Biochemist: The site on this target, a thioesterase from Pseudomonadota, poses a charge problem. Its helices present acids (Glu108, Asp109, Glu112, Asp115), while a neighbouring strand presents Arg65 and Arg66. Between them lie Leu118 and Glu120, so a binder must satisfy both charges and cover some greasy surface. The structures and the outcomes we discuss are all computed; nothing here has been measured.
Target sequence (possibly one domain of the protein): MGHMNVMYYINFFDQASCHALSACGYKWTEMGDQNMGFADVKHTVEYKGEQKVGSPIVVESCVTRRGRTSLTLKHRMTNAETGELAATMEVITIHFDLAARKPVPLREDTIELIDSLLVENPED
Starting antibody Fv, heavy then light chain, each numbered sequentially: VH: EVQLVESGGGLVKPGGSLRLSCAASGFTFSDSRMHWVRQAPGKGLEWVSSITSRGDSTYYADSVKGRFTISRDNSGNSLFLQMNSLRVEDTAVYYCARTETITRNGNRFNVIANWGQGTLVTVSS VL: QSVLTQTPSASGTPGQRVTISCSGSRSLLENNQIYWFQQFPGAAPQLLIYRSKRRASGVPARFSGSKSDTSASLAISGLRSEDEAHYYCAAFDVSRFARVFGGGTKVTVL

Predicted structure:
């Protein structure tokens, strides 16, 4: 079949998470250099409609919750030509010191940026 | 109970220097982002400077960059503002202010909620 | 010049509704939150509204906030003499990494 399989959805959502974290002040390349990262602890994915391979896909992302060490992200995948909702993903991710192998607080210099991007009731 | 008490204000000539202090109590000082906000007589509020809870990042309004330095002593529960090369337009009441974290449904929101009563700085010939 | 613009005054009689506006650029306000502070004469400012709509602890329900992409409003329903004060809107300007205040609105109770 010429339809997107689960691996294509996950790839788009992984890219969206990287972009969302970068918008929050966490550039992926810089985190690697600092031995820091985010560890996803929960994914909730809903598949709403099949998409053909090569379909023009748009993923829109927001932050829906900021904890001490954690962020919750929400992604919506739509077909840019039809407007059809293809899938959604909610991600709970933890700021993590890779050397100490422990959760650590979100960087204080990112808090105002995260809070400016935070949407408390997505889809409302 | 949260208390912020500013001191060190006074009369100074243009080009002079002053050091403001803010004594903090009633909260864990080392966990809070702190701010200086000023208000010229009869005028509105103007943000001056902020410092992170650990003191590792500092931020300044353009009008004071290079002249003012914010600092903190977490063991002594104190916030400071070193003001150099003072100008007449720096005349204001200077408030010490604290960011509080409000937790709601697992969300954390930072707000500037606690203010001192201010200390008057007058820059005049 | 403030990036947040408030009219300098507003007035009403006891029991009336007074609305205070705070205007800014779309780039500042579209994806941002507004805070409101109340300041009585001779006193420090006090937090009134955070995240555009939420009342701080102890703030009476007659105070409410709203926001659009270019403006925010503070409404005082059932105006009382103790509401006579200056009101300041504020935001965090992400592009400048700076806090900004509006110029303030003096509310007079007639």
């Amino acid at each position: 079949m010429g339809h997107m399989n689960v691996m294509y959805y996950i790839n788009f959502f992984d890219q969206a998470s990287c972009h969302a974290l970068s918008a929050c002040g966490y550039k992926w390349t810089e985190m690697g250099d600092q031995n820091m990262g985010f560890a996803d602890v929960k994914h909730t994915v809903e598949y709403k409609g099949e998409q053909k391979v090569g379909s023009p896909i748009v993923v829109e992302s927001c932050v829906t919750r900021r904890g001490r060490t954690s962020l919750t992200l929400k992604h919506r995948m739509t077909n840019a030509e039809t407007g059809e909702l293809a899938a959604t993903m909610e991600v709970i991710t933890i700021h993590f010191d890779l050397a100490a192998r422990k959760p650590v607080p979100l960087r204080e210099d990112t808090i105002e940026l995260i809070d400016s991007l935070l949407v408390e009731n997505p889809e409302d | 109970e949260v208390q912020l008490v500013e001191s060190g204000g006074g009369l100074v000539k243009p080009g002079g220097s002053l050091r403001l202090s803010c004594a903090a109590s009633g909260f864990t000082f080392s966990d809070s982002r702190m701010h200086w906000v000023r208000q010229a007589p009869g005028k509105g509020l103007e943000w001056v400077s902020s410092i992170t809870s650990r003191g590792d990042s500092t931020y300044y309004a353009d009008s004071v960059k290079g002249r003012f330095t914010i600092s903190r002593d977490n063991s002594g529960n104190s916030l400071f503002l070193q003001m150099n090369s003072l100008r007449v337009e720096d005349t204001a009441v200077y408030y010490c202010a604290r960011t509080e974290t409000i937790t709601r449904n697992g969300n954390r929101f930072n707000v500037i909620a606690n203010w001192g009563q201010g200390t008057l700085v007058t820059v005049s010939s | 010049q403030s990036v947040l613009t408030q009219t300098p005054s507003a007035s009403g009689t006891p029991g009336q509704r007074v609305t205070i506006s705070c205007s800014g650029s779309r780039s500042l306000l579209e994806n941002n939150q507004i805070y409101w502070f109340q300041q009585f004469p001779g006193a420090a400012p006090q937090l009134l509204i955070y995240r555009s709509k939420r009342r701080a602890s102890g703030v009476p329900a007659r105070f409410s906030g709203s926001k659009s992409d270019t403006s925010a409003s503070l409404a005082i329903s059932g105006l009382r003499s103790e509401d006579e004060a200056h009101y300041y809107c504020a935001a965090f300007d992400v592009s400048r990494f700076a806090r900004v205040f509006g110029g303030g609105t003096k509310v007079t109770v007639l």
Heavy-chain Thr52, in CDR-H2, rests against the target's Glu108. Can you tell me whether heavy-chain Thr52Tyr improves or worsens binding to the target?

Structural biologist: It improves it, by prediction, and becomes the best design so far. Thr52 touches only Glu108; Tyr52 covers Glu108 and Asp109. The larger aromatic surface probably helps.

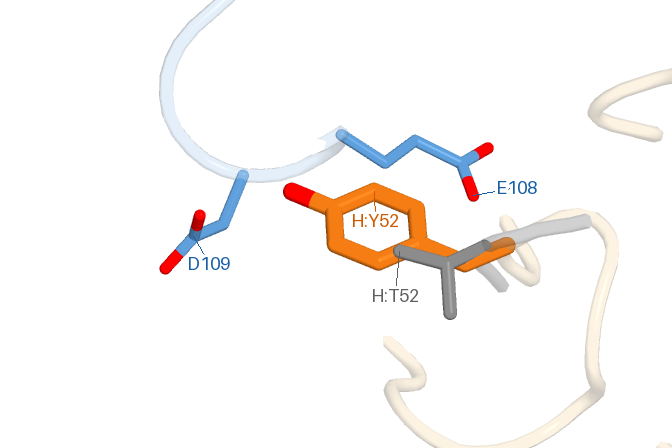
Heavy-chain Thr52Tyr beside target Glu108 and Asp109, with the old side chain gray, the new one orange and the target's residues blue. Only one of the repeated predictions is pictured each time, with dashes for its possible hydrogen bonds; a bond that most other predictions lack is treated as absent in the text.

Biochemist: Next, three swaps together: heavy-chain Ser53Gly in CDR-H2, heavy-chain Asn107Asp in CDR-H3 and light-chain Phe92Leu in CDR-L3. Is this design expected to increase the affinity of the binder for the target?

Structural biologist: No; a large decrease is expected, so the Tyr52 design stays. Before the swaps, Ser53 hydrogen-bonds to Glu108, Asn107 packs on Arg65 and bonds to Arg66's backbone, and Phe92 covers Glu112. The model can't place the new design reliably, so its contacts don't explain the loss or single out a swap.

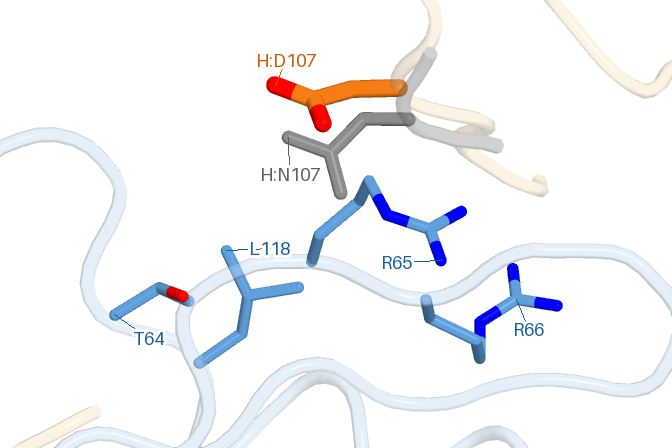
Heavy-chain Asn107Asp laid onto the earlier design's pose, near target Thr64, Arg65, Arg66 and Leu118.

Biochemist: Now heavy-chain Ser53Asn, heavy-chain Arg108Asn in CDR-H3 and light-chain Arg51Glu in CDR-L2. Is this variant worse at binding the target than the best design so far?

Structural biologist: Yes, it is predicted to be far worse, and it is dropped. Light-chain Arg51 had a salt bridge with the target's Glu120, and Glu51 brings the wrong charge for that partner, a possible reason. Arg108 had backbone hydrogen bonds to Arg66 despite their like charges. Again there is no dependable pose, so the blame can't be divided.

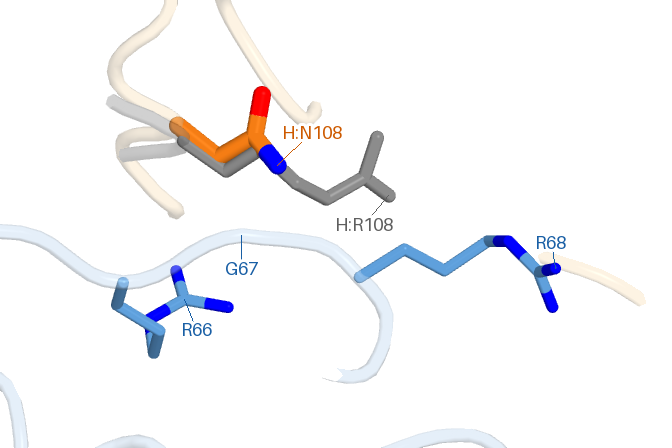
Heavy-chain Arg108Asn laid onto the earlier design's pose, near target Arg66, Gly67 and Arg68.

Biochemist: Same heavy-chain position, different chemistry: Arg108Glu, with light-chain Asn32Pro in CDR-L1 and light-chain Phe92Gln. Can you tell me whether this design improves or worsens binding to the target?

Structural biologist: It improves it, according to the model, and all three swaps carry forward. Glu108 of the heavy chain keeps the backbone bonds to the target's Arg66 and adds a salt bridge, replacing like charges with opposite ones. That probably contributes, but Pro32 also gains contact with Ser116, while Gln92 still covers Glu112. The three can't be separated.

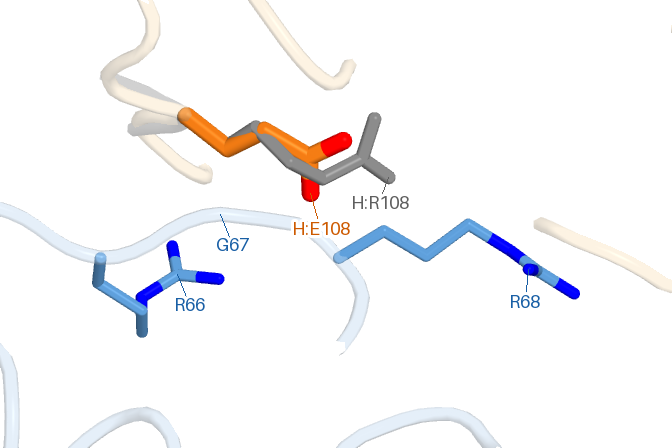
Heavy-chain Arg108Glu beside target Arg66, Gly67 and Arg68.

Biochemist: Consider heavy-chain Arg33Asp in CDR-H1, heavy-chain Tyr52Ile and light-chain Arg54Lys in CDR-L2. Is this design expected to increase the affinity of the binder for the target?

Structural biologist: No; a decrease is expected, and the best design so far stands. Arg33 pairs with the target's Glu108 and Glu112, whereas Asp33 sits near Glu108 with the same charge, a likely cost. Ile52 also loses Asp109. Lys54 keeps the salt bridge with Glu120 but loses Arg54's contacts with Asp124.

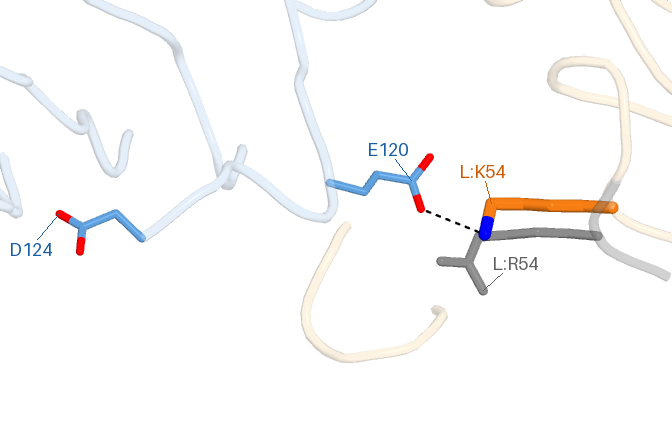
Light-chain Arg54Lys beside target Glu120 and Asp124.

Biochemist: Heavy-chain Asn110, in CDR-H3, makes only faint contact with the target. Take Asn110Asp with light-chain Pro32Arg and light-chain Val94Ser, the last in CDR-L3. Is this variant worse at binding the target than the best design so far?

Structural biologist: Yes, far worse by prediction, so it goes no further. Asp110 gains a salt bridge with Arg66 but comes close to Asp115, another acid. On the light chain, Arg32 loses most of Pro32's contact with Ser116, and Ser94 most of Val94's with Glu112 and Leu113. Less light-chain packing may matter, but the trio hides the cause.

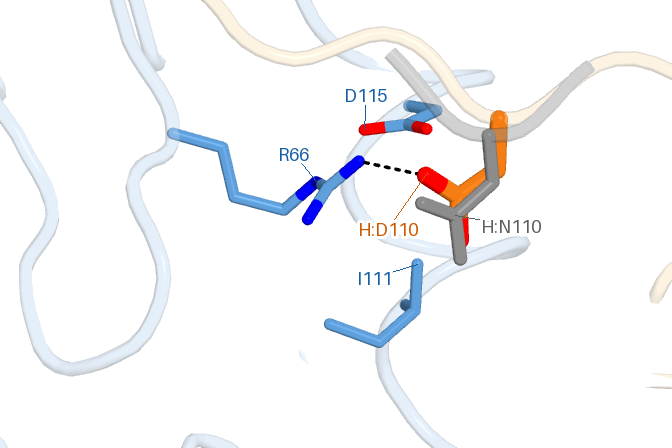
Heavy-chain Asn110Asp, from the triple swap, beside target Arg66, Ile111 and Asp115.

Biochemist: Then take heavy-chain Asn110Asp by itself. Can you tell me whether it improves or worsens binding to the target?

Structural biologist: Neither; it looks neutral in the predictions, and the best design so far is kept. Asp110 again pairs with Arg66 and packs on Ile111, while heavy-chain Asn105 loses its backbone bond to Arg65. Those changes may offset each other. So Asp110 alone doesn't account for the previous trio's large loss.

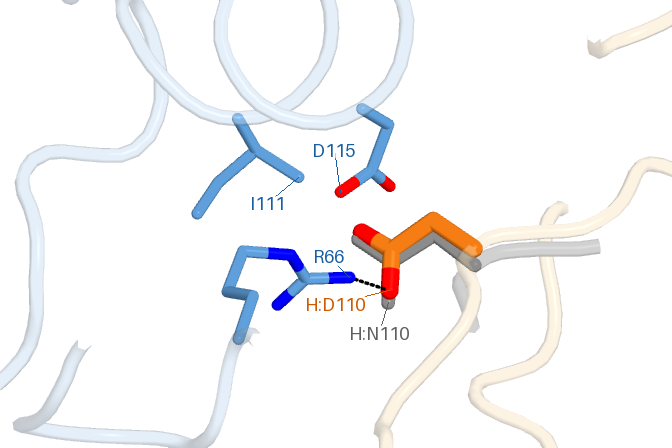
Heavy-chain Asn110Asp as a single swap, beside target Arg66, Ile111 and Asp115.

Biochemist: Another trio: heavy-chain Ser53His, heavy-chain Asn105Arg in CDR-H3 and light-chain Arg51Tyr. Is this design expected to increase the affinity of the binder for the target?

Structural biologist: No; a decrease is expected, and nothing is carried forward. His53 still reaches Glu108, but Arg105 loses Asn105's hydrogen bonds to Arg65 and Asp124. Tyr51 packs on Asp115 and Leu118, yet has no positive charge to offer Glu120, which probably hurts. Light-chain Arg54 loses its salt bridge there too.

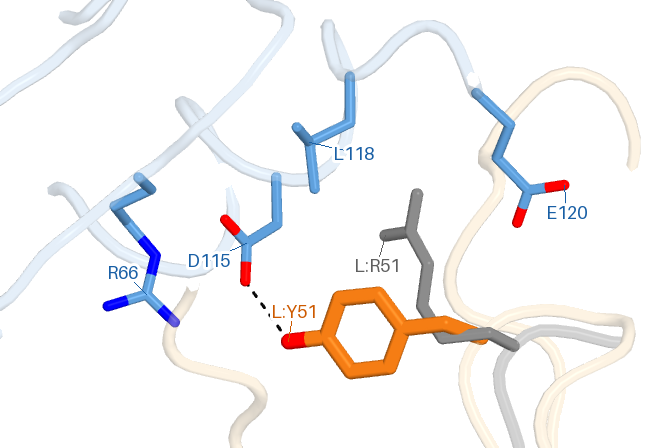
Light-chain Arg51Tyr beside target Arg66, Asp115, Leu118 and Glu120.

Biochemist: Three neighbours in CDR-H2 now: heavy-chain Tyr52Leu, Ser53Asp and Arg54Lys. Is this variant worse at binding the target than the best design so far?

Structural biologist: Yes, it is predicted to be worse, and it is set aside. Leu52 still touches Glu108 and Asp109, and residue 54 makes little contact either way. Asp53 keeps a backbone bond to Glu108 but puts like charge against it, a plausible penalty, though not an isolated one.

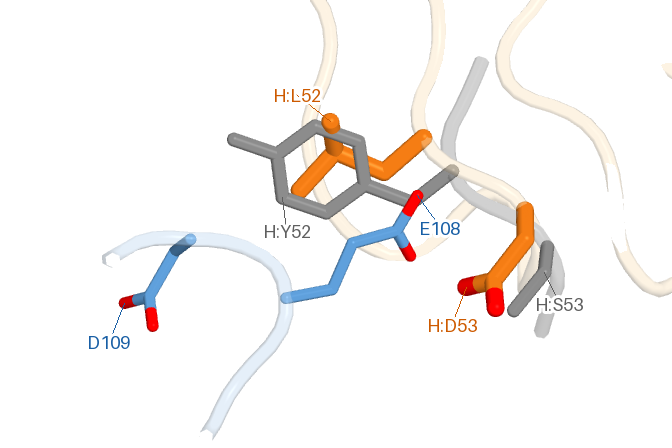
Heavy-chain Tyr52Leu and Ser53Asp beside target Glu108 and Asp109.

Biochemist: What about a gentler change there, heavy-chain Ser53Thr alone? Can you tell me whether it improves or worsens binding to the target?

Structural biologist: Neither; the computed binding is about equal, so Ser53 remains. Thr53 keeps both hydrogen bonds to Glu108 and adds a little packing. Both residues carry a hydroxyl, which probably explains the match.

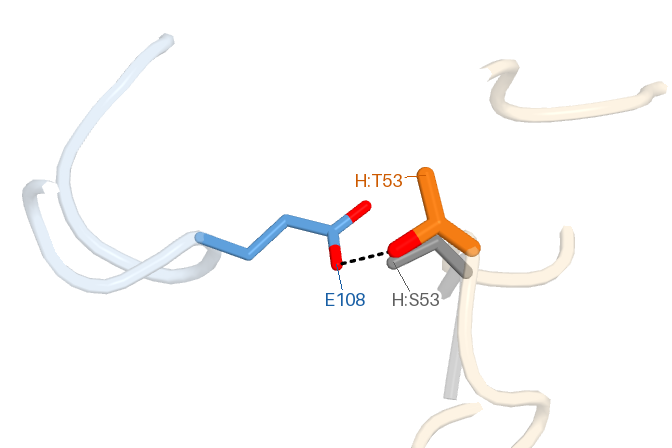
Heavy-chain Ser53Thr beside target Glu108.

Biochemist: Heavy-chain Tyr52Phe, light-chain Pro32Ala and light-chain Arg99Leu in CDR-L3 come together. Is this design expected to increase the affinity of the binder for the target?

Structural biologist: No; no change is expected, and the best design so far stays. Phe52 keeps the aromatic contact with Glu108 and Asp109. Ala32 loses Ser116, and Leu99 loses Arg99's salt bridge with Glu112. Those losses appear affordable here, though one swap could be masking another.

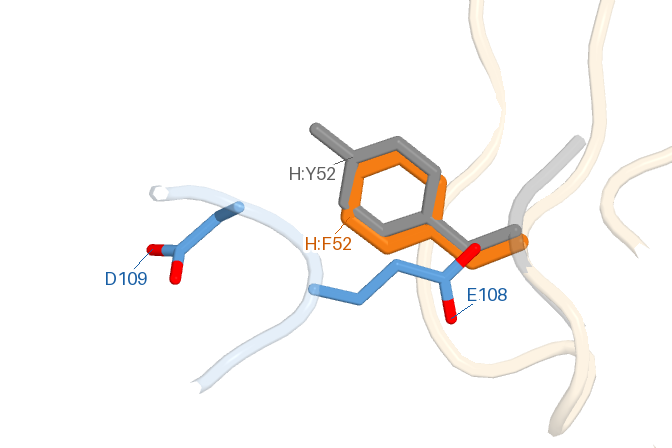
Heavy-chain Tyr52Phe beside target Glu108 and Asp109.

Biochemist: Next, heavy-chain Tyr52Asp, Ser53Tyr and, in CDR-H3, Phe109Tyr. Is this variant worse at binding the target than the best design so far?

Structural biologist: Yes, it is worse in the predictions, and it is not kept. Asp52 faces Glu108 with like charge, a likely problem. Tyr53 keeps only the backbone bond to Glu108. Tyr109 actually gains a hydrogen bond to Glu120, so its contacts don't explain the loss.

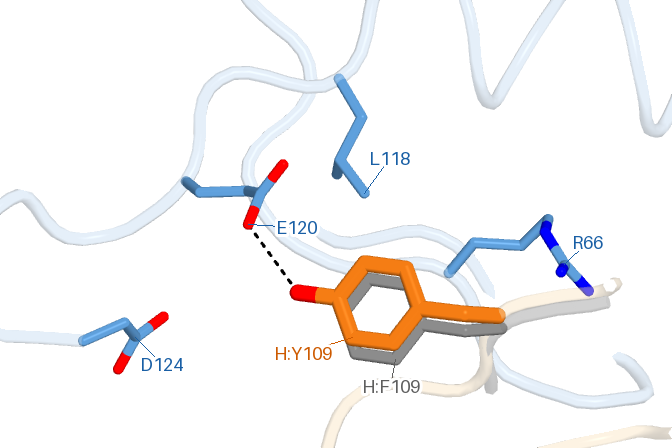
Heavy-chain Phe109Tyr beside target Arg66, Leu118, Glu120 and Asp124.

Biochemist: Now heavy-chain Ser53Gly, Asn105Leu and Glu108Asp. Can you tell me whether this design improves or worsens binding to the target?

Structural biologist: It worsens it, by prediction, and the earlier residues stay. Gly53 loses the side-chain bond to Glu108, and Leu105 the backbone bond to Arg65. Asp108 keeps its backbone bonds to Arg66 but not the salt bridge, perhaps because its side chain is shorter. Any of these could contribute.

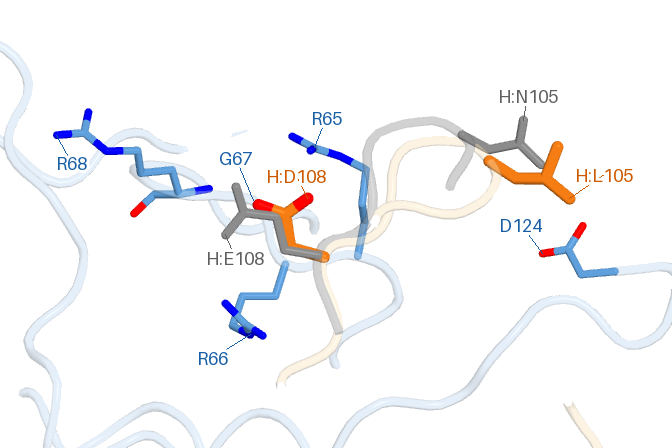
Heavy-chain Glu108Asp and Asn105Leu beside target Arg65, Arg66, Gly67, Arg68 and Asp124.

Biochemist: Staying in CDR-H3: heavy-chain Asn105Asp, Asn107Tyr and Asn110Trp. Is this design expected to increase the affinity of the binder for the target?

Structural biologist: Yes, an increase is expected, and this becomes the best design so far. Tyr107 packs on Arg65, Leu118 and Glu120 and hydrogen-bonds to Arg65 and Asn121's backbone. Trp110 covers Glu108 and Ile111, where Asn110 did little. The added aromatic surface probably helps. Asp105 has no steady contact, and the trio's gain can't be divided.

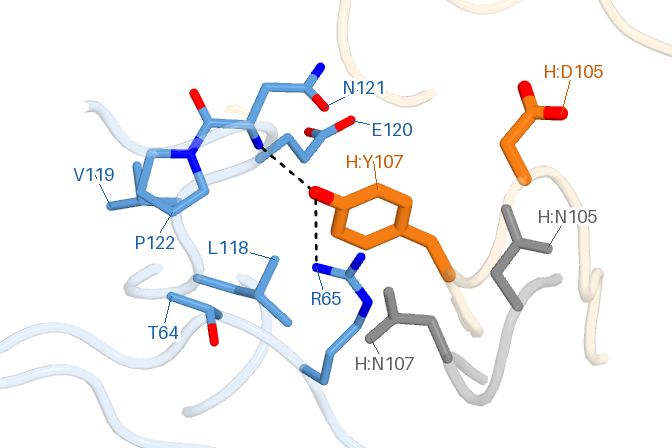
Heavy-chain Asn107Tyr and Asn105Asp beside target Thr64, Arg65, Leu118, Val119, Glu120, Asn121 and Pro122.

Biochemist: On that background, take heavy-chain Tyr52Gly, heavy-chain Phe109Tyr and light-chain Val94Ile. Is this variant worse at binding the target than the best design so far?

Structural biologist: Yes, it is predicted to be worse, and it is dropped. Gly52 has no side chain to cover Glu108 and Asp109, a likely cost, and Arg33 loses its contacts with Glu108. Tyr109 bonds to Glu120 but no longer packs on Leu118. Ile94 keeps Val94's contacts.

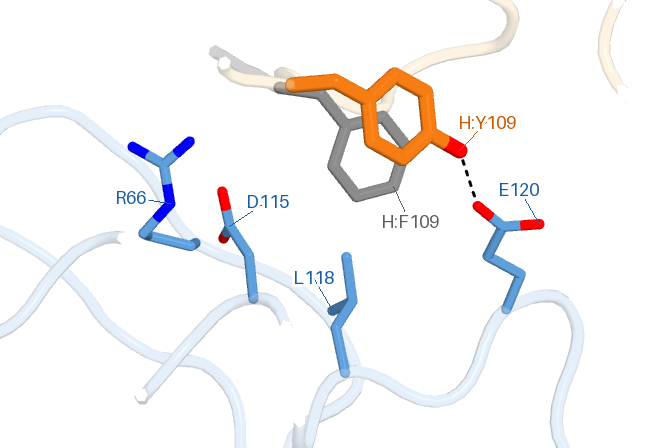
Heavy-chain Phe109Tyr beside target Arg66, Asp115, Leu118 and Glu120.

Biochemist: Try heavy-chain Arg33Ala, heavy-chain Gly106Ala in CDR-H3 and light-chain Arg99Ile. Can you tell me whether this design improves or worsens binding to the target?

Structural biologist: It worsens it, and the predicted loss is large, so the best design so far holds. Ala33 and Ile99 remove both salt bridges to Glu112, and Ala33 also gives up Glu108. Losing that charge pairing is a probable reason. Ala106 loses a backbone bond to Arg65, so the share of each swap is unknown.

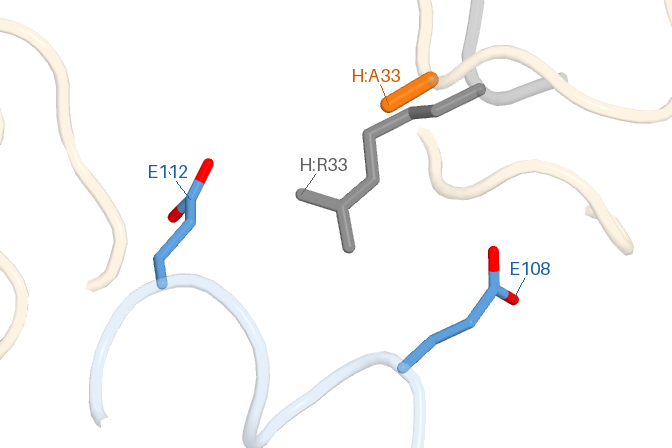
Heavy-chain Arg33Ala beside target Glu108 and Glu112.

Biochemist: And a single swap, heavy-chain Tyr107Lys: is it expected to increase the affinity of the binder for the target?

Structural biologist: No; a decrease is expected, and Tyr107 stays. Lys107 bonds to Thr64's backbone and still packs on Glu120, but loses Arg65, Leu118 and Asn121. Lacking an aromatic ring, it probably covers this patch less well.

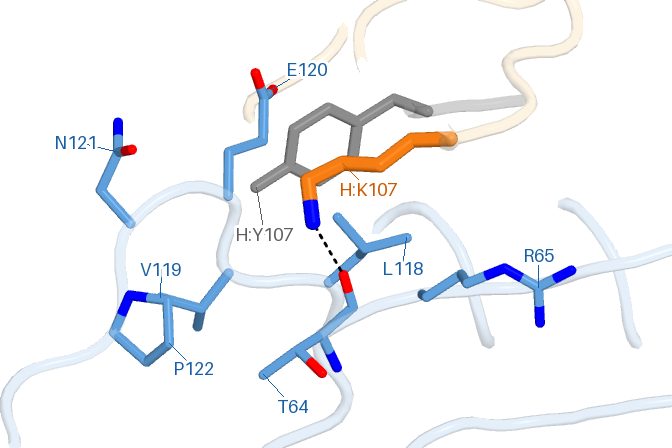
Heavy-chain Tyr107Lys beside target Thr64, Arg65, Leu118, Val119, Glu120, Asn121 and Pro122.

Biochemist: So which design finishes best?

Structural biologist: The one that brings in Asp105, Tyr107 and Trp110, on top of heavy-chain Tyr52 and Glu108 and light-chain Pro32 and Gln92. It is predicted to bind far better than the start.
Final design, heavy then light chain: VH: EVQLVESGGGLVKPGGSLRLSCAASGFTFSDSRMHWVRQAPGKGLEWVSSIYSRGDSTYYADSVKGRFTISRDNSGNSLFLQMNSLRVEDTAVYYCARTETITRDGYEFWVIANWGQGTLVTVSS VL: QSVLTQTPSASGTPGQRVTISCSGSRSLLENPQIYWFQQFPGAAPQLLIYRSKRRASGVPARFSGSKSDTSASLAISGLRSEDEAHYYCAAQDVSRFARVFGGGTKVTVL

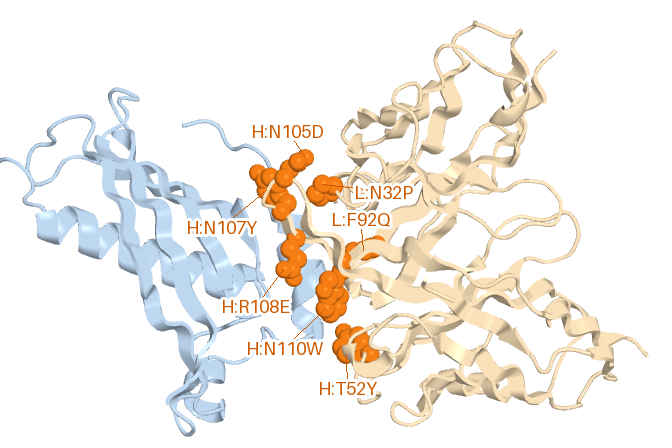
The whole final complex, with the target pale blue, the binder pale orange and the side chains that differ from the start shown as orange spheres.

Biochemist: What does this target want from a binder?

Structural biologist: The predictions favor matching each charge and covering the surface between. Toward the acidic helices, they favor Arg at heavy-chain 33, an aromatic at 52 and a small hydroxyl residue at 53. Tyr52 and the Ser53Thr match are supported by single swaps; Arg33 was only replaced alongside other changes. Acids at 33, 52 or 53 appear only in losing designs, so they are best avoided.

Toward Arg66, heavy-chain Glu108 looks better suited than Arg, Asn or the shorter Asp, though never tested alone. For the patch around Arg65, Leu118 and Glu120, Tyr107 is clearly preferred to Lys. Phe109 is a sensible residue to keep, since Tyr109 appears only in losing groups. Trp110 looks useful, but arrives with other swaps.

On the light chain, keep Arg51 and Arg54 for Glu120, again with some doubt. Pro32, Gln92 and Val94 supply modest packing. Arg99 is less certain: its loss is tolerated in one group and accompanies a large drop in another.